Swaps at the interface of an antibody Fv and a bacterial biotin attachment protein

The target, a bacterial biotin attachment protein: MAVIEVRLPQLGMGMVDGQVTQWLKSPGESVAAGEPLVAVDNGKATVEVESPATGRLRRIVVPTGATAPVGDVLAEIESA

The starting Fv: VH: QVQLQESGAEVMKPGASVKISCKATGYTFPEYWMEWVKQRPGHGLEWIGEILALAGIIYYNEKFKGKATFTADTSSNTAYMQLSSLTSEDSAVYYCARAPPMPDYWGQGTTLTVSS VL: DIELTQSPATLSVTPGDSVSLSCRASQSVSSLLHWYQQKSHESPRLLIKYASRLASGIPSRFSGSGSGTDFTLSINSVETEDFGMYFCQQSGSISLTFGGGTKLEIK

The two are predicted to dock like this:
């Protein structure tokens, strides 16, 4: 079973970081590729980051309320 | 502050079983994987397996299936590892460590000596 | 299992030297490679996570690089407190593995 990184994408022009406002899944919970995983505030709007893979949310790296730079790991998915 | 406190050193006879505890403080214990790692001189660090108490998910290294059994008590924030049918090969320092994929906080280690 | 091969096995240096430690994976682990320090009679200590990110509280003289199968831990201007064992660890699969270690010792 492989582990897949979920990274904060650039969700807007000029975005350098984002604040996690809500995790929509808990560690151990199943997730489908393309399913909303976490809500991030990029300074202009709250946008959802989708899971890149089908599997299970293995670990939350950036908790609710914390800020991460674009490109940083937000979470890990264990793929099916 | 994250702290992991393991139970004290054990001296055991071959064939016995032992249960090592790892009490977690300073974080939301059930939400993080707990890793168990064996260290012997000359054998480096060996991953035994992990437990995620929130979801009741357990993974064992195949080498330790049937040897190690993990449990967790979320009311006391304590993880347990039981080692069965002890042999001299089980003599080692055993660590618990929080949080895959990388163990970031480690217990102090529990020394197990199995002597005939 | 993904095997991690560390080299050299022992590295003898004088404080103030800069050094690099190698870790090679038997198959790609992407950036899911982490580095630990272990001093005598102590538990391992996380230094670098995800190949290149400094762990909290770790001095900036430590750095990591690499991806895929080849990874490097660098220590710029080794200090006396840095002597000890260094291990890499991969999390690119559920079955975690550690490298055999590099001993950093005083020349």
């Amino acid at each position: 079973m492989a582990v897949i990184e979920v990274r904060l994408p650039q969700l807007g022009m000029g975005m350098v970081d984002g604040q996690v406002t809500q995790w929509l899944k808990s560690p151990g919970e199943s997730v489908a590729a393309g399913e909303p995983l976490v809500a991030v505030d990029n300074g202009k709007a709250t946008v959802e980051v989708e899971s890149p893979a089908t599997g299970r949310l293995r670990r939350i790296v950036v908790p609710t309320g914390a800020t991460a730079p674009v490109g940083d790991v937000l979470a890990e998915i264990e793929s099916a | 502050q994250v702290q992991l406190q393991e139970s004290g050193a054990e001296v055991m006879k071959p064939g016995a079983s032992v249960k090592i505890s790892c009490k977690a403080t300073g974080y939301t214990f059930p939400e993080y994987w707990m890793e168990w790692v064996k260290q012997r001189p000359g054998h480096g660090l060996e991953w035994i397996g992990e437990i995620l108490a929130l979801a009741g998910i357990i993974y064992y290294n195949e080498k330790f299936k049937g040897k190690a059994t993990f449990t967790a008590d979320t009311s006391s924030n304590t993880a347990y590892m039981q080692l069965s049918s002890l042999t001299s090969e089980d003599s080692a320092v055993y660590y618990c460590a929080r949080a895959p994929p990388m163990p970031d906080y480690w217990g102090q280690g529990t020394t197990l000596t199995v002597s005939s | 299992d993904i095997e991690l091969t560390q080299s050299p096995a022992t590295l003898s240096v004088t404080p103030g030297d800069s050094v690099s430690l190698s870790c090679r994976a038997s198959q790609s682990v992407s950036s899911l490679l982490h580095w630990y320090q272990q001093k005598s009679h102590e538990s391992p200590r996380l230094l670098i996570k995800y190949a290149s990110r400094l762990a909290s509280g770790i001095p900036s003289r430590f750095s990591g690089s690499g991806s895929g199968t080849d990874f490097t831990l660098s220590i710029n201007s080794v200090e006396t407190e840095d002597f000890g064992m260094y291990f890499c660890q991969q999390s690119g699969s559920i079955s975690l593995t550690f490298g055999g270690g590099t001993k950093l010792e005083i020349k």

The site combined charged strand residues of the target (E5, R7, R56, R58, R59, E76, E78) with nonpolar ones such as M1, V3 and P27. The heavy chain mainly faced P27 and the arginines around R58, while the light chain covered the target's N-terminus and the region from D72 to E78. Numbering is sequential along each chain. All structures and outcomes here were computed, and nothing was measured. Each trial was compared with the template, meaning the best design up to that point.

Trial 1 was heavy E31->I + heavy I57->Y. E31 had grazed target P27, and I57 had rested against target R56. Predicted affinity fell. The variant had no reliable pose, so neither swap could be singled out, although tyrosine may have been too bulky beside R56.

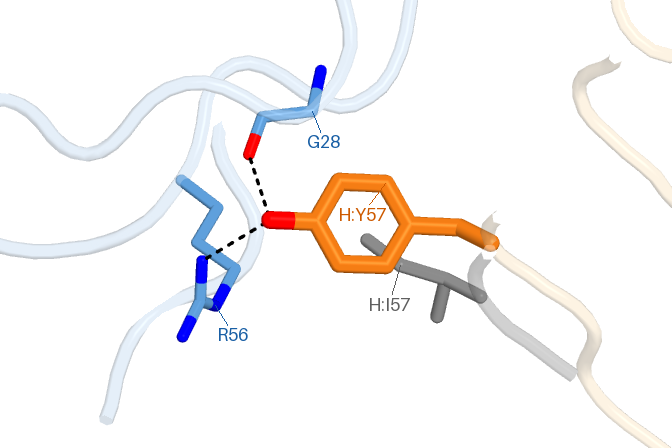
Heavy I57->Y near target G28 and R56, with the old side chain gray, the new one orange and target residues blue. Each close-up shows one of several predicted models, with close polar atoms joined by dashes; the description keeps to bonds found in a majority of the models.

Trial 2 combined heavy A99->G + light L32->R. The A99 backbone had hydrogen-bonded to target R59, and L32 had lain against target V3 and E5. The pair came out behind in the prediction, with no dependable placement. Glycine may have loosened CDR-H3, or arginine may have suited V3 poorly despite the acidic residue nearby.

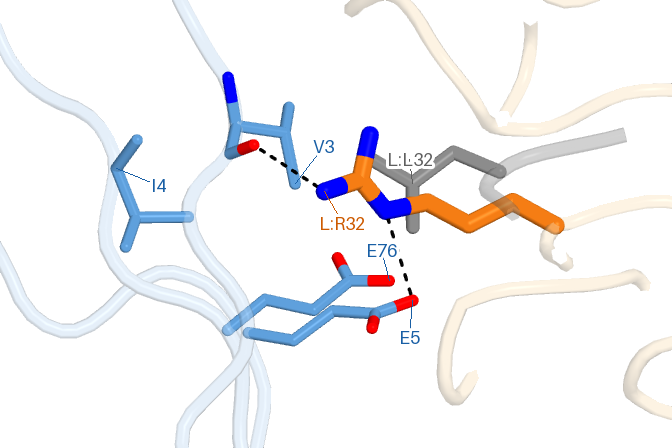
Light L32->R with target V3, I4, E5 and E76.

In trial 3, heavy E50->P replaced a CDR-H2 glutamate that formed a salt bridge with target R58. The modelled interaction got much weaker, and no clear pose emerged. Proline removes both the charge and a backbone NH, so lost pairing and local distortion were both plausible causes.

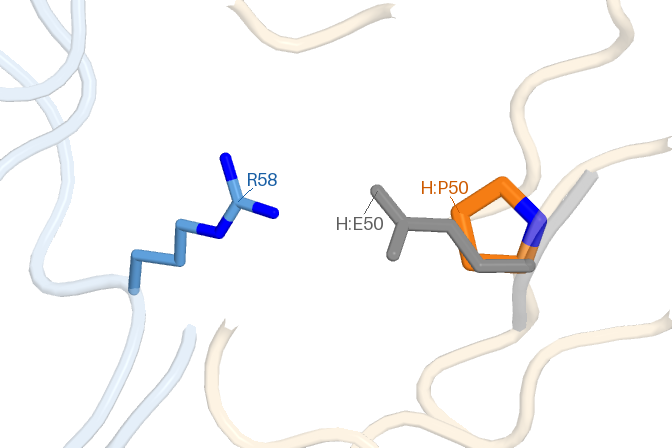
Heavy E50->P beside target R58.

Trial 4 was heavy P100->H + light L32->Y. P100 had accepted a backbone hydrogen bond from target R59, while L32 touched target V3 and E5. This was computed to be strongly unfavorable. The complex could not be placed with confidence; either new ring might have crowded the interface.

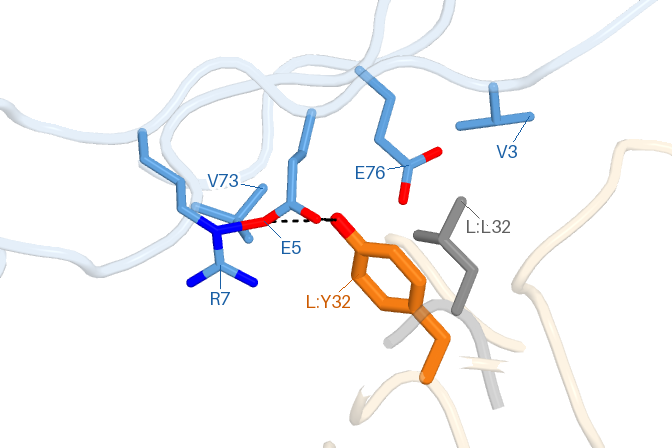
Light L32->Y among target V3, E5, R7, V73 and E76.

Trial 5 made the swap light I94->S in CDR-L3. The isoleucine had nestled against target M1, R58 and E78, with a backbone hydrogen bond to M1. Predicted affinity dropped, and the pose became uncertain. Serine can make the same backbone bond, so the missing nonpolar bulk was the likelier cause.

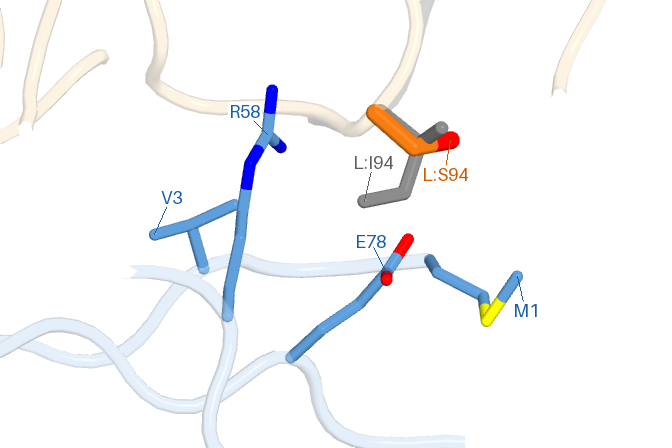
Light I94->S with target M1, V3, R58 and E78.

Trial 6 paired light A55->E + light I94->V. A55, in CDR-L2, had no stable target contact, and I94 sat against target M1, R58 and E78. The pair came out ahead in the prediction and became the template. V94 kept those contacts and the backbone bond, while E55 made no lasting contact. Valine apparently preserved packing that serine could not, but the contacts did not explain the gain or show which swap supplied it.

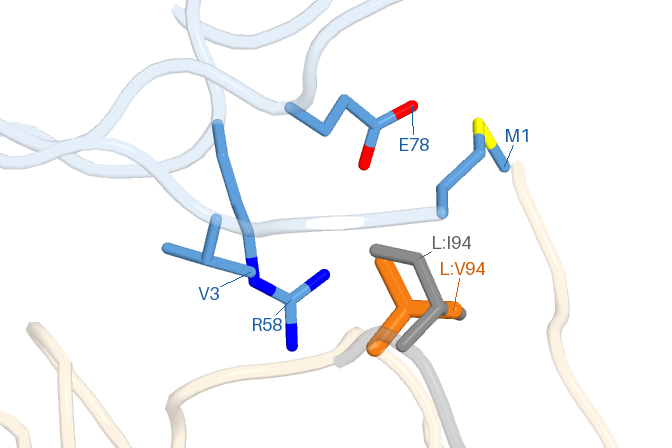
Light I94->V with target M1, V3, R58 and E78.

Trial 7 was heavy L52->P + light L96->A. L52 had leaned on target P27, and L96 had brushed target R58 and R59. The modelled interaction got weaker. Neither new residue held a contact, heavy W33 lost its hydrogen bond to R58, and heavy E35 lost a salt bridge to R59. Some packing appeared elsewhere, but light R53 came close to the like-charged target R7. The smaller side chains seemed to have let the interface shift.

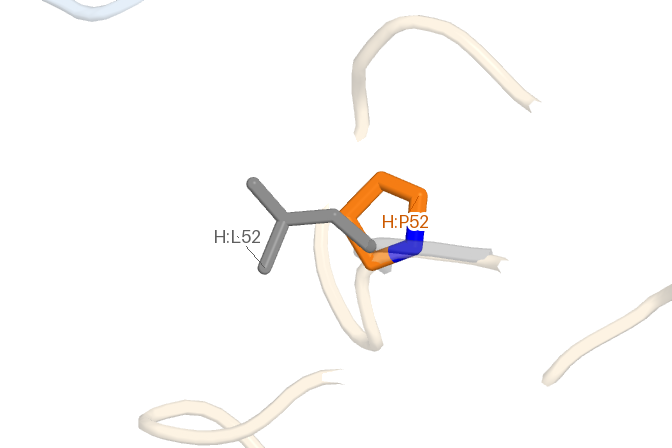
Heavy L52->P, with the old binder laid onto the new pose.

Trial 8 tested light S91->T, at a CDR-L3 serine in marginal contact with target V3 and E76. Predicted affinity fell sharply, leaving no trustworthy pose. Threonine adds only a methyl group, which suggested very little room for branching here.

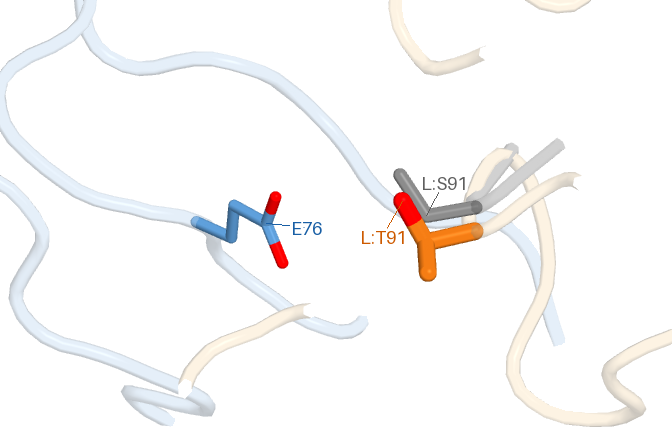
Light S91->T beside target E76.

Trial 9, light G92->S, changed a glycine whose backbone hydrogen-bonded to that of target V3. The swap was expected to hurt binding. The bond survived, but light V94 no longer rested on target E78. Adding a side chain may have nudged the loop out of a shape that glycine adopts easily.

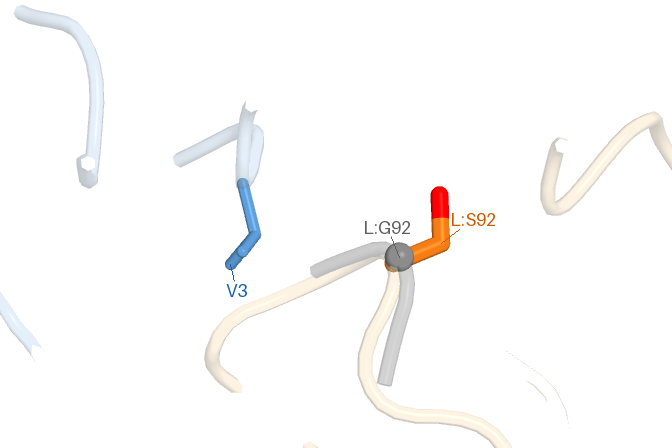
Light G92->S beside target V3.

In trial 10, light L32->N altered the CDR-L1 leucine lying against target V3 and E5. It came out far behind in the prediction, without a settled pose. Asparagine is similar in size but polar, so the position probably needed aliphatic packing. That also fitted the arginine and tyrosine variants, though both had carried a second swap.

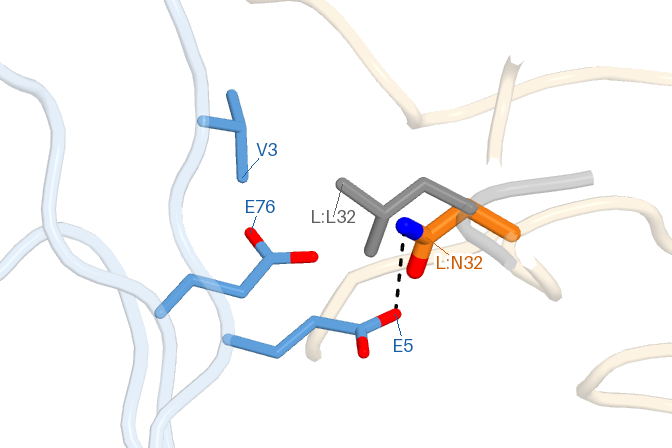
Light L32->N with target V3, E5 and E76.

Trial 11 was light R53->F, at a CDR-L2 arginine salt-bridged to target D72. The change was computed to be unfavorable. Phenylalanine still touched D72, but a neutral ring was presumably a poor substitute for a positive charge next to a carboxylate.

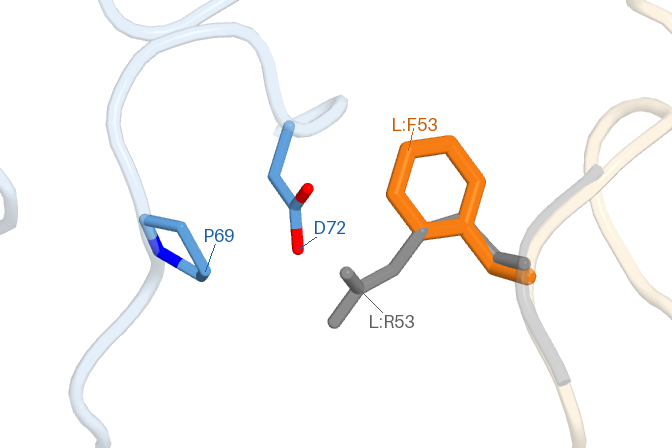
Light R53->F with target P69 and D72.

Trial 12 joined heavy E50->L + light S31->D. In the template, E50 paired with target R58 and R59, and S31 hydrogen-bonded to target E5 and R7. The modelled interaction weakened greatly, and no convincing pose remained. Leucine, like proline earlier, removed the arginines' partner, while aspartate may have repelled E5. Either could have accounted for the loss.

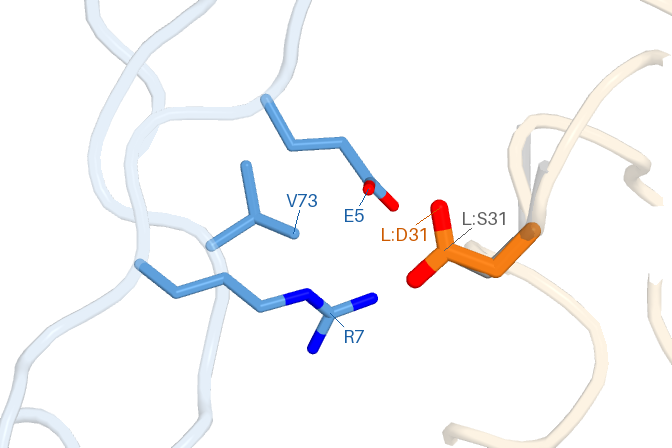
Light S31->D with target E5, R7 and V73, the variant laid onto the earlier design's pose.

Trial 13, heavy E35->F, replaced the CDR-H1 glutamate that paired with target R59. Predicted affinity fell steeply. With no reliable pose to inspect, the likely explanation was a lost salt bridge, perhaps compounded by a large ring crowding the arginine.

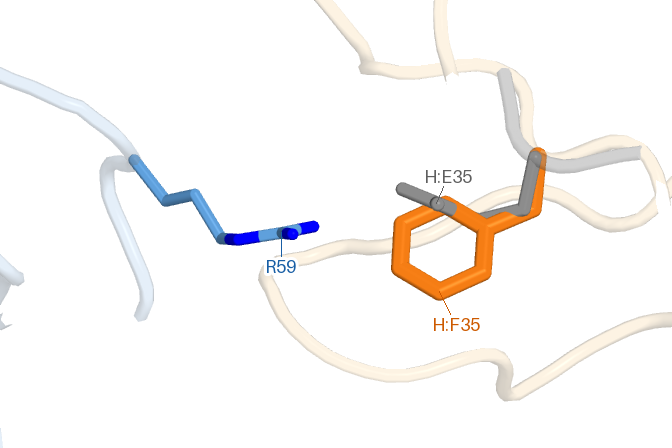
Heavy E35->F with target R59, the variant laid onto the earlier design's pose.

Trial 14 was heavy P100->N + light S93->N. In this template P100 only skimmed target R59 and I60, as S93 did target M1 and V3. Predicted affinity rose substantially, and both swaps were carried forward. N100 had no steady contact, and N93 lightly touched target M1, A2 and V3. Elsewhere, heavy P101 and M102 settled against R59 and light S31 gained a backbone hydrogen bond to target E5, although heavy Y59 lost its packing against M1. Removing proline may have let CDR-H3 fit around R59, but neither swap was tested alone.

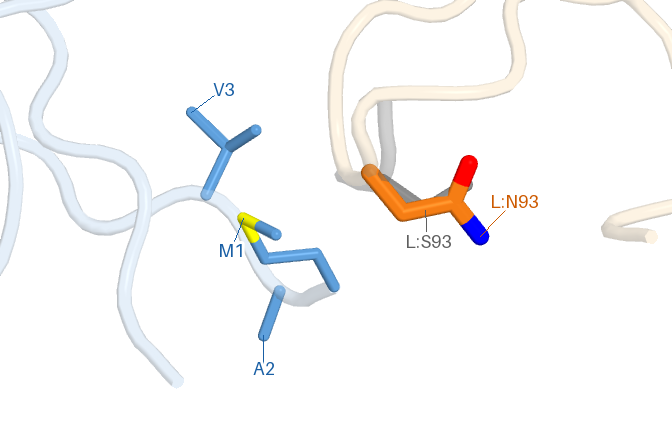
Light S93->N with target M1, A2 and V3.

Trial 15 tried light G92->D, at the glycine bonded backbone to backbone with target V3. This was expected to hurt binding badly, and the variant found no clear placement. Together with the serine result, it suggested that a side chain fitted poorly here, especially a larger, charged one near valine.

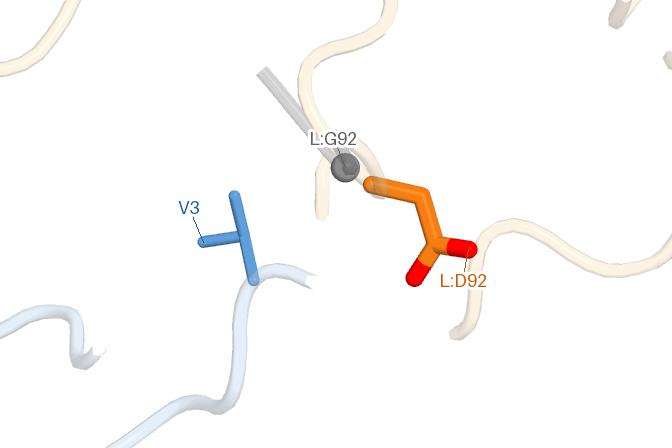
Light G92->D beside target V3.

Trial 16 was heavy P103->F, at a CDR-H3 position with no persistent target contact. The modelled interaction got stronger, and the swap entered the template. F103 made no steady contact either, but light S30 now touched target E5, and light N93 hydrogen-bonded to the backbone of target M1. The effect was presumably indirect, perhaps through loop shape or the way the heavy and light chains sat together.

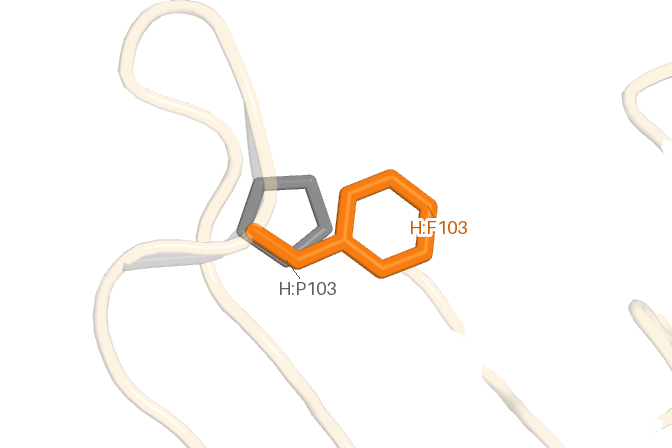
Close-up of heavy P103->F.

Trial 17 combined heavy M102->P + light V94->I. M102 had pressed against target R59, and V94 against target M1, R58 and E78. The variant finished far behind in the prediction. P102 scarcely reached R59, and I94 kept only its packing and backbone bond with M1. Heavy I57 lost contact with target G28, and light S30 and S31 each lost an interaction with target E5. Isoleucine had been accommodated in the starting design, making proline the likelier culprit, though the effects were not separated.

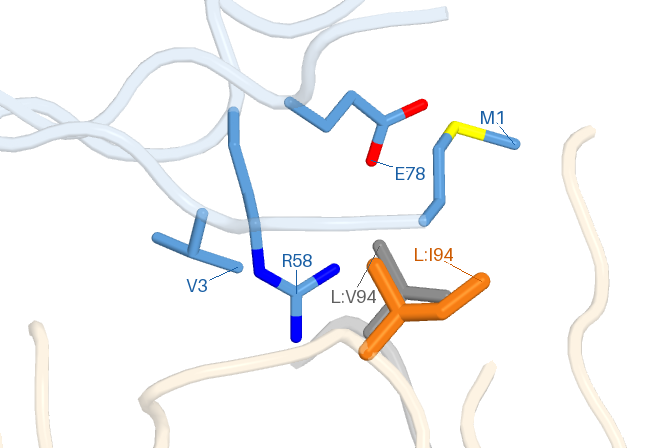
Light V94->I with target M1, V3, R58 and E78.

The best design was the template from trial 16, carrying heavy P100->N + heavy P103->F + light A55->E + light S93->N + light I94->V. It came out far ahead of the start in the prediction, with a confidently modelled interface.

Its sequence: VH: QVQLQESGAEVMKPGASVKISCKATGYTFPEYWMEWVKQRPGHGLEWIGEILALAGIIYYNEKFKGKATFTADTSSNTAYMQLSSLTSEDSAVYYCARANPMFDYWGQGTTLTVSS VL: DIELTQSPATLSVTPGDSVSLSCRASQSVSSLLHWYQQKSHESPRLLIKYASRLESGIPSRFSGSGSGTDFTLSINSVETEDFGMYFCQQSGNVSLTFGGGTKLEIK

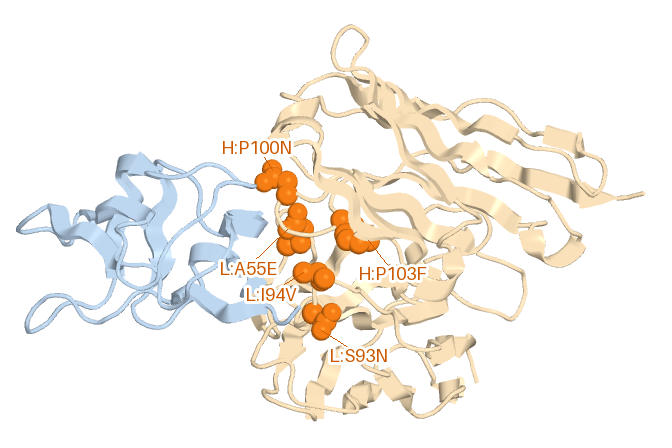
The whole final complex, with the target pale blue, the binder pale orange and side chains that differ from the start as orange spheres.

For this target, the predictions favored acidic side chains facing R58 and R59, supplied by heavy E35 and E50. Heavy W33, P101 and M102 packed around target R59, while heavy L52, I57 and Y59 covered target P27, R56 and E78. On the light chain, they favored a positive R53 opposite target D72, an aliphatic L32 against target V3, and a branched nonpolar residue at 94, valine in the best design. Small residues suited light 91 and 92, where serine bonded to target E76 and glycine to the backbone of target V3. Light S31, Y50 and N93 added hydrogen bonds.

The predictions argued against removing salt bridges, enlarging light 91 or 92, or putting polar residues at light 32 or 94, and every variant that introduced a proline fell behind. They favored keeping the main contacts while varying residues with little direct contact, including the CDR-H3 prolines at heavy 100 and 103.